The target, an Actinomycetota ribonuclease P protein component: MLPVDARLTSSSDFARATKSGIRVTSQHFVGYLYLSPVTNESSAKCGLIISKSVGGSVKRHRVARKVRHAVAPTISSLPTGSLLVIRALGQDGDSNIETEITELISKLISRSEKVAAK

The starting nanobody: QVQLVESGGGLVQAGGSLRLSCAASGFTDDDYTMNWFRRAPGKEREFVAAIIVRKGTTFYTDSVQGRFTISRDHAKNTVSLQMNSLRPEDTAVYYCAAFSYDGGKDYDYWGQGTRVTVSA

The two are predicted to dock like this:
């Protein structure tokens, strides 16, 4: 489970990730990864955007919990200052969330590595 | 052409060890991730481990943390998964996968899989 201190809560940081971060879209989610250009900042954080189109309160909480579980293995390995935002677009069943999110994060990282190498 | 070929699968008793390898060819740089996924009979594919090839940074799913180690041999252009303290629950077909980004497009490369069976 994603630790509370790794959860993104700042509205300005959400905006920074979604406006300035690298973006990848999967079947049910959009991922944004902002890599901070400055050193000596706080540990990486992940925030979720779970729209009402996903479903009612119970379903949105379940999706959020599964997404946080899927993110937890990767968050401490991201560079300090990184902001990861996962937006849930809507869904049809909960299967493969962990796999889909992990693939999405791996692709965000791949794209960020390619951009940095330029 | 990018190609991924897995090897090293087999039958092993619980508590034993096994080393899987993924030979990668056709990449022109190190700007990709290498990943291991697995699919157990009757279950969905699940993430196991990943390495950021250029940086060497690794991640693992909780159930394998401390037991499995992903590593890269740059000279041989292979990625390995050392699996220790194996449990029957680790029985699955293991797939390596590479995710890269070139020319504005994401590319997903998958191997054919290697079978691991862990007997009680």
């Amino acid at each position: 489970m994603l630790p509370v201190d790794a959860r993104l809560t700042s509205s300005s940081d959400f905006a920074r990730a979604t406006k300035s971060g690298i973006r990848v879209t999967s079947q049910h989610f959009v991922g944004y990864l902002y890599l901070s250009p400055v050193t000596n900042e706080s540990s990486a954080k992940c925030g979720l955007i779970i729209s009402k189109s996903v479903g009612g309160s119970v379903k949105r909480h379940r999706v959020a919990r599964k997404v946080r579980h899927a993110v937890a293995p990767t968050i401490s390995s991201l560079p300090t200052g990184s902001l990861l935002v996962i937006r849930a677009l809507g869904q049809d069943g909960d299967s493969n969330i962990e796999t889909e999110i992990t693939e999405l994060i791996s692709k965000l990282i791949s794209r960020s590595e390619k951009v940095a190498a330029k | 052409q990018v190609q991924l070929v897995e090897s090293g699968g087999g039958l092993v008793q619980a508590g034993g060890s096994l080393r899987l390898s993924c030979a990668a060819s056709g990449f022109t740089d190190d700007d990709y991730t290498m990943n291991w996924f697995r699919r157990a009979p009757g279950k969905e594919r699940e993430f196991v481990a990943a390495i950021i090839v250029r940086k060497g940074t690794t991640f693992y799913t909780d159930s394998v943390q401390g037991r499995f180690t992903i590593s890269r041999d740059h000279a041989k252009n292979t990625v390995s998964l050392q699996m220790n303290s194996l449990r029957p629950e680790d029985t699955a077909v293991y797939y390596c996968a590479a995710f890269s980004y070139d020319g504005g497009k994401d590319y997903d490369y998958w191997g054919q899989g290697t079978r691991v069976t862990v007997s009680a």

Every structure and binding outcome here comes from computation, not measurement. Numbering is sequential along each chain and follows no antibody scheme.

The site centres on the target's C-terminal helix. The nanobody's framework meets it around target T99 and E103, CDR1 lies across target S106 to K114, and CDR3 faces the basic stripe of target K107, R111 and K114. CDR2 reaches from target I109 and E113 to T74 and S77 on a neighbouring helix. Each round modifies the baseline, the best design so far.

## Round 1: F59V+Y101W

In CDR2, F59 rests against target T74, S77 and I109, while Y101 in CDR3 lies along target R111 and K114. The variant's predicted interface is far worse than the baseline's. No reliable pose emerges, so lost aromatic packing at 59 is only a guess, inseparable from the added bulk at 101.

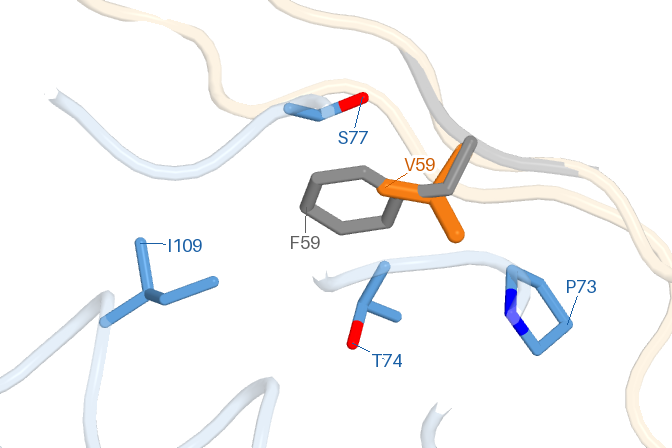
F59V overlaid on the earlier pose, with the old side chain gray, the new one orange and target P73, T74, S77 and I109 blue. Only one of the repeated predictions is pictured each time, with dashes for its possible hydrogen bonds; only those that persist from model to model count as bonds in the text.

## Round 2: F99Y+D108H

In CDR3, F99 covers target E103, S106 and K107 and makes a backbone hydrogen bond to target S110; binder D108 pairs with target K107. This variant is modelled as a worse binder. Y99 touches only target K107 and S110, and H108 meets the lysine without a salt bridge. Either loss could matter.

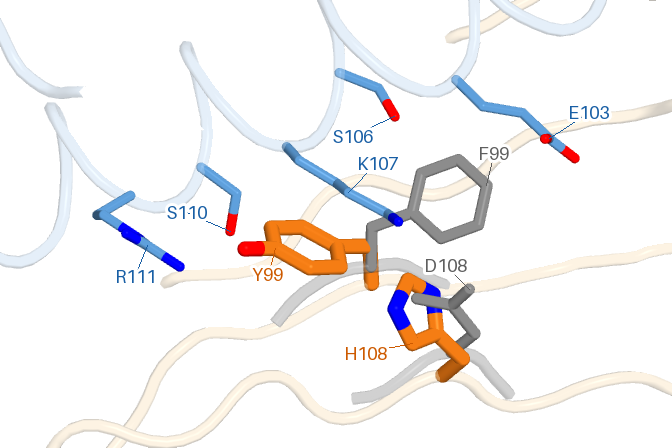
F99Y+D108H beside target E103, S106, K107, S110 and R111.

## Round 3: K55R

K55 in CDR2 forms a salt bridge with target E113. The prediction is that arginine may make the nanobody bind more tightly, and this becomes the baseline. R55 keeps the bridge and also reaches target P79, so the longer side chain probably adds packing without sacrificing charge.

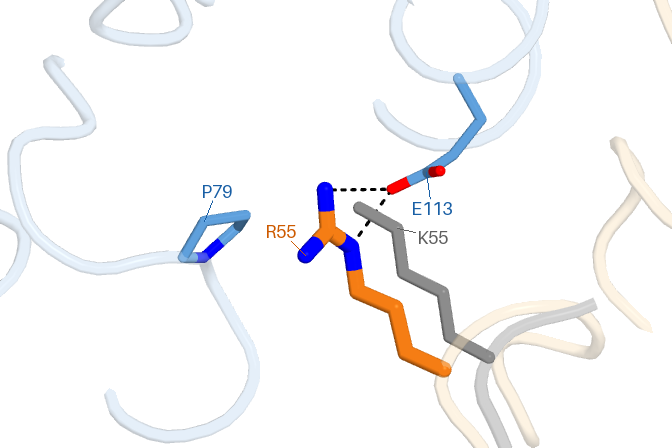
K55R with target P79 and E113.

## Round 4: Y32S+T58Q

Y32 in CDR1 only grazes target S110, and T58 in CDR2 hydrogen-bonds through its backbone to target S77. Predicted affinity increases, and both changes are kept. Their own contacts stay the same, but binder D31 regains a bridge to target K114 and binder T33 bonds to the backbone of target S106. CDR1 may be settling better.

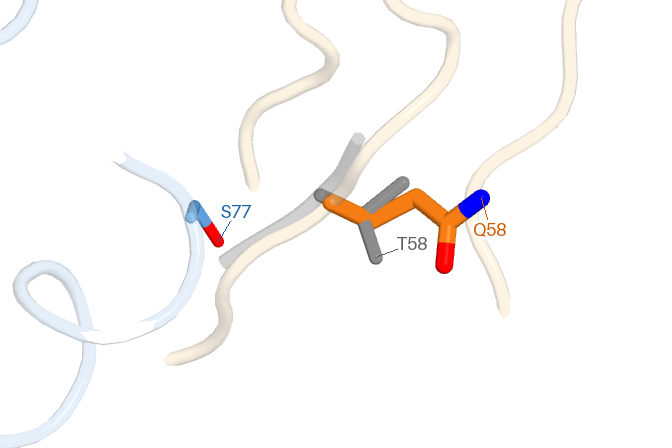
T58Q next to target S77.

## Round 5: S32F+I52L

Binder S32 skims target S110, and I52 in CDR2 leans on target I109. The computed interface is far poorer than the baseline's. Both replacements keep those contacts, yet binder T33 loses its packing on target I109 and its bond to the backbone of target S106. The new shapes perhaps displace this neighbour.

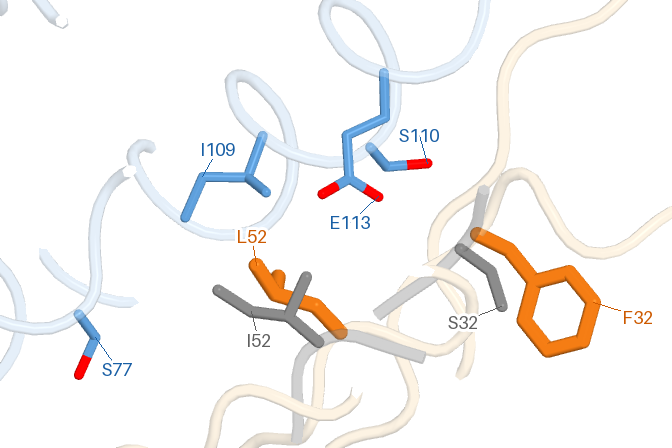
S32F+I52L among target S77, I109, S110 and E113.

## Round 6: D108E

Binder D108 bridges to target K107 while sitting near the like charge of target E103. The variant is predicted to be a weaker binder. E108 retains both relationships and adds packing against the lysine, so the contacts do not explain the decline.

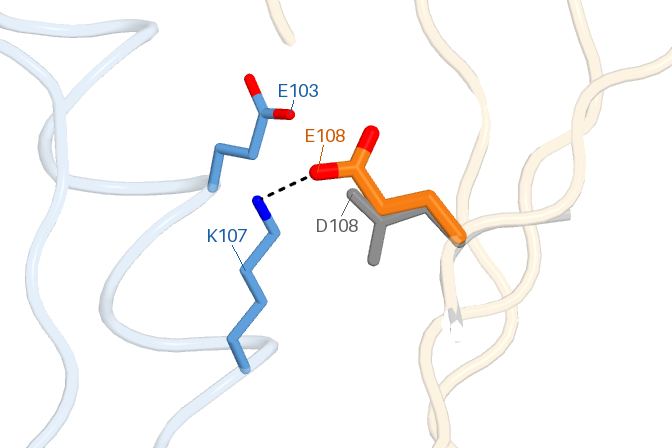
D108E with target E103 and K107.

## Round 7: D106Y

D106 in CDR3 makes a salt bridge with target R111. Tyrosine is expected to leave binding far weaker. Y106 lies against target V24 and R111 but cannot pair charges with the arginine. Its packing seems a poor exchange, although contacts also shift elsewhere.

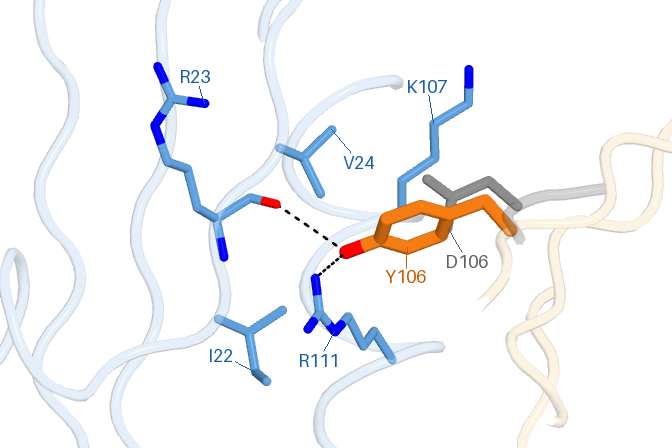
D106Y near target I22, R23, V24, K107 and R111.

## Round 8: S32N+I52N+F99D

Binder S32 is marginal to the interface, I52 touches target I109, and binder F99 spans target E103, S106 and K107. Modelled affinity falls sharply, and no dependable pose remains. Making two hydrophobic contacts polar, with one carboxylate near target E103, is a plausible cause.

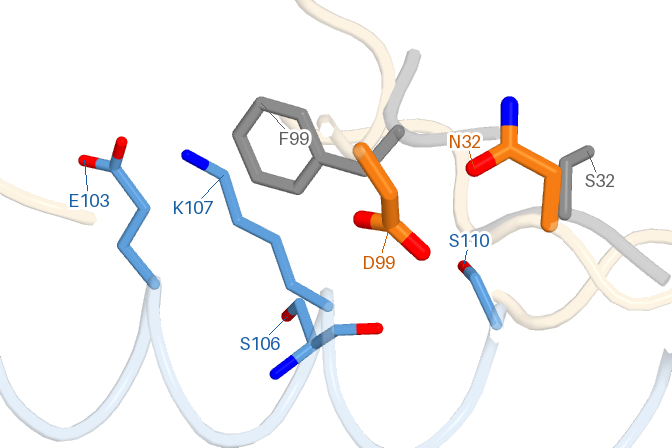
S32N+F99D overlaid on the earlier pose, with target E103, S106, K107 and S110.

## Round 9: R55N+F59T

Binder R55 engages target P79 and E113, while binder F59 sits among target T74, S77, T102 and I109. The predicted interface is much worse. Placement is too uncertain to read contacts, but CDR2 presumably suffers from losing a charge and a ring together.

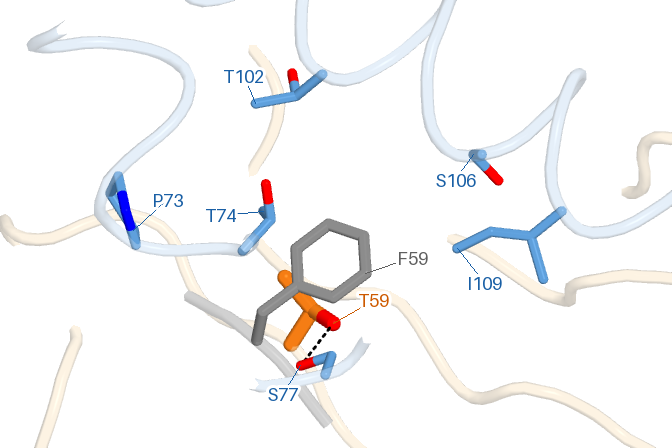
F59T with target P73, T74, S77, T102, S106 and I109.

## Round 10: N35Q+R55V

N35 in CDR1 hydrogen-bonds to target S106, and binder R55 pairs with target E113. The variant is computed to be a far poorer binder and has no convincing pose. Valine cannot make the salt bridge, and glutamine may be too long for the hydrogen bond; neither effect is isolated.

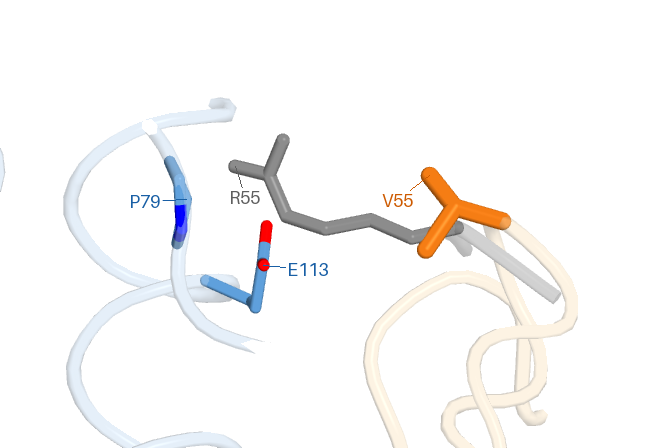
R55V overlaid on the earlier pose, with target P79 and E113.

## Round 11: D31P+D102S

D31 in CDR1 bridges to target K114 beside the acidic target E113, while D102 in CDR3 hardly reaches that lysine. The changes are predicted to weaken binding greatly. Neither new residue holds a steady contact, and binder T33 and Q58 lose hydrogen bonds. Proline may distort CDR1, and removing two acids near a lysine could add to the cost.

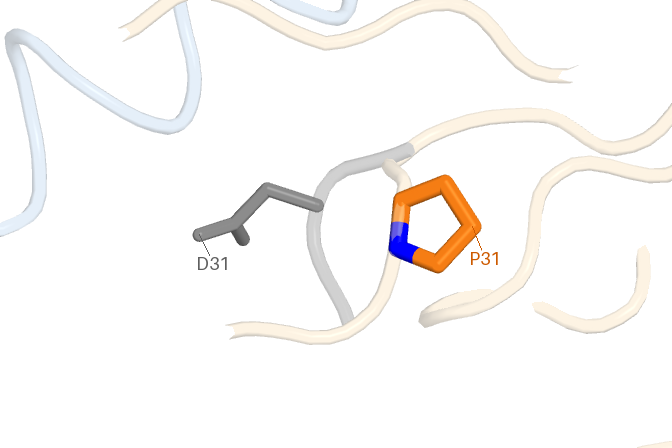
D31P with the old binder overlaid on the new pose and no target residue close enough to draw.

## Round 12: F99P+D108P

Binder F99 and D108 both engage target K107, and the backbone of F99 bonds to target S110. Expected affinity drops steeply, with no trustworthy pose. The prolines remove a ring, a charge and two backbone amide hydrogens, probably deforming CDR3 as well.

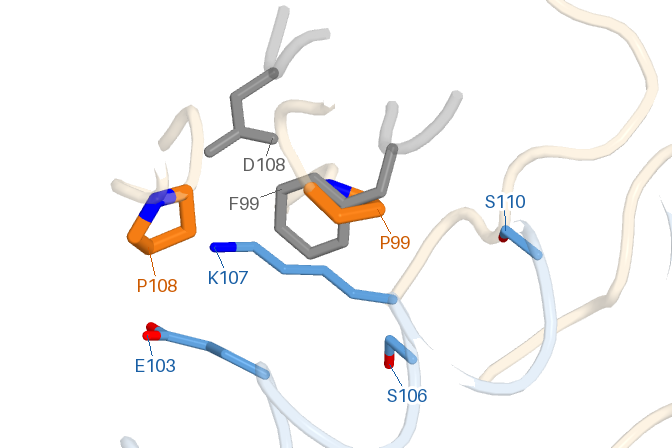
F99P+D108P beside target E103, S106, K107 and S110.

## Round 13: D31R+Q58T

Binder D31 touches target E113 and K114, and the backbone of binder Q58 bonds to target S77. The predicted interface is about equal to that of the baseline, which stays. R31 packs along target E113, K114 and A117 and bonds to the backbone of E113, while binder T58 keeps its bond. These contacts, with binder D102 now bridging to target K114, may offset the lost salt bridge.

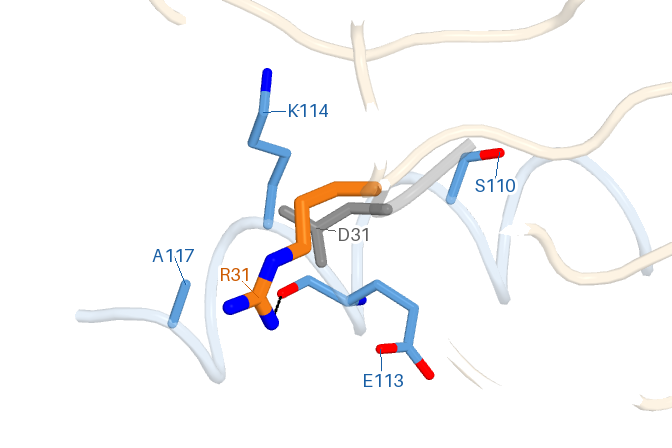
D31R with target S110, E113, K114 and A117.

## Round 14: T57H+F59N+Y101D

Binder T57 brushes target S77, binder F59 fills the patch around target T74 and I109, and binder Y101 lines target R111 and K114. The variant is modelled as a much worse binder and cannot be placed reliably. Losing two rings likely outweighs any attraction between D101 and the basic stripe.

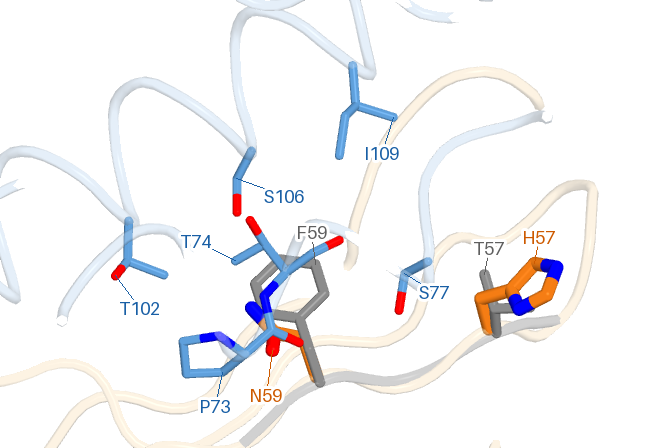
T57H+F59N overlaid on the earlier pose, with target T74, S77, T102 and I109.

## Round 15: D31T+S100W

Binder D31 still pairs with target K114 close to the like charge of target E113; S100 in CDR3 has no lasting contact. The changes are predicted to strengthen binding, and both carry forward. T31 keeps the packing and makes a backbone bond to target S110, while W100 only skirts target S110 and K114. Binder R54 gains a bridge to target E113, perhaps helped by removal of the nearby acid, though neither change can take sole credit.

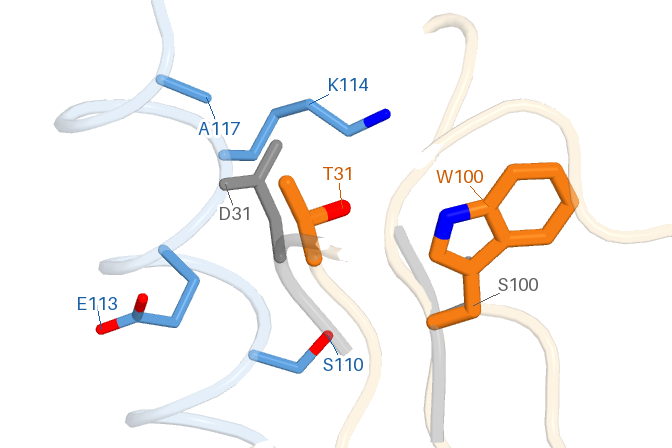
D31T+S100W near target S110, E113, K114 and A117.

## Round 16: N35T+F99W

Binder N35 bonds to target S106, which binder F99 covers along with target E103 and K107. Computed affinity decreases greatly. W99 keeps the phenylalanine's contacts, but T35 scarcely reaches target S106, and binder T33 loses its bonds to that serine. The polar network probably suffers from the shorter side chain, the larger ring or both.

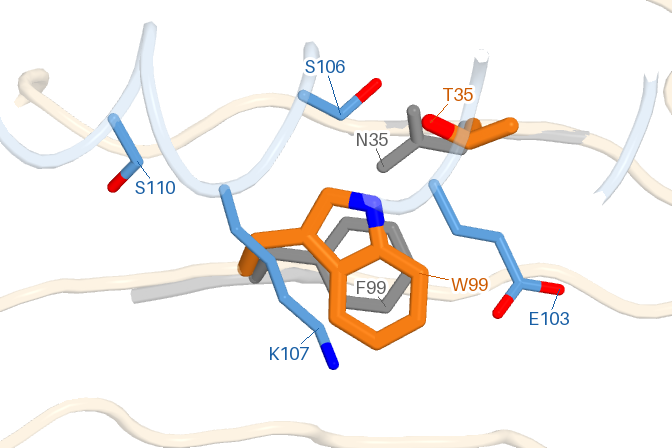
N35T+F99W beside target E103, S106, K107 and S110.

## Round 17: S32L+T57G+Q58T

Binder S32 makes only glancing contact with target S110, as binder T57 and Q58 now do with target S77. The predicted interface is better, and all three changes are kept. L32 and G57 remain peripheral, T58 restores the backbone bond to target S77, and binder F59 extends onto target S106. Glycine may let CDR2 seat more closely, but its effect is not isolated.

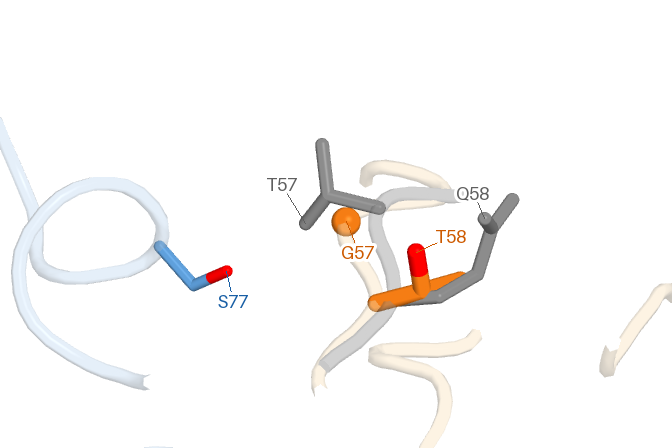
T57G+Q58T next to target S77.

## What the predictions favor

The best design overall is K55R+D31T+S100W+Y32L+T57G, predicted to bind far better than the start: QVQLVESGGGLVQAGGSLRLSCAASGFTDDTLTMNWFRRAPGKEREFVAAIIVRRGGTFYTDSVQGRFTISRDHAKNTVSLQMNSLRPEDTAVYYCAAFWYDGGKDYDYWGQGTRVTVSA

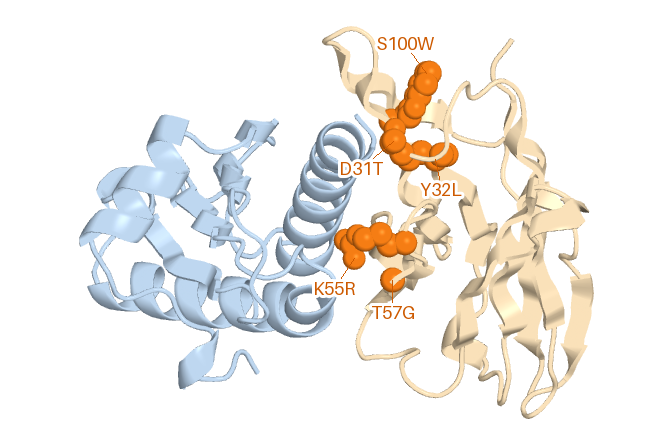
The final complex, with the target pale blue, the binder pale orange and side chains that differ from the start as orange spheres.

The predictions favor a hydrophobic centre on the nanobody: phenylalanine at 59 between the target's two helices, isoleucine at 52 against target I109, and phenylalanine at 99 over target E103 to K107, with binder Y101 farther along. Every variant altering these fares worse, though always with accompanying changes. Beside them, the compact polar side chains of binder T33 and N35 hydrogen-bond to target S106.

Around that centre, matched charges are favored. Binder R54 and R55 meet target E113, and binder R45 meets target E103. Binder aspartates answer the basic stripe: 108 for target K107, 106 for target R111, and 29 and 102 for target K114. Binder positions 31, 32, 57, 58 and 100 leave more room for variation.

The predictions argue against prolines in the contact loops, small or polar replacements for the central rings, and trading the salt bridge at 106 for bulk. Fit seems to matter as much as chemical class, since even glutamate for aspartate at 108 weakens predicted binding.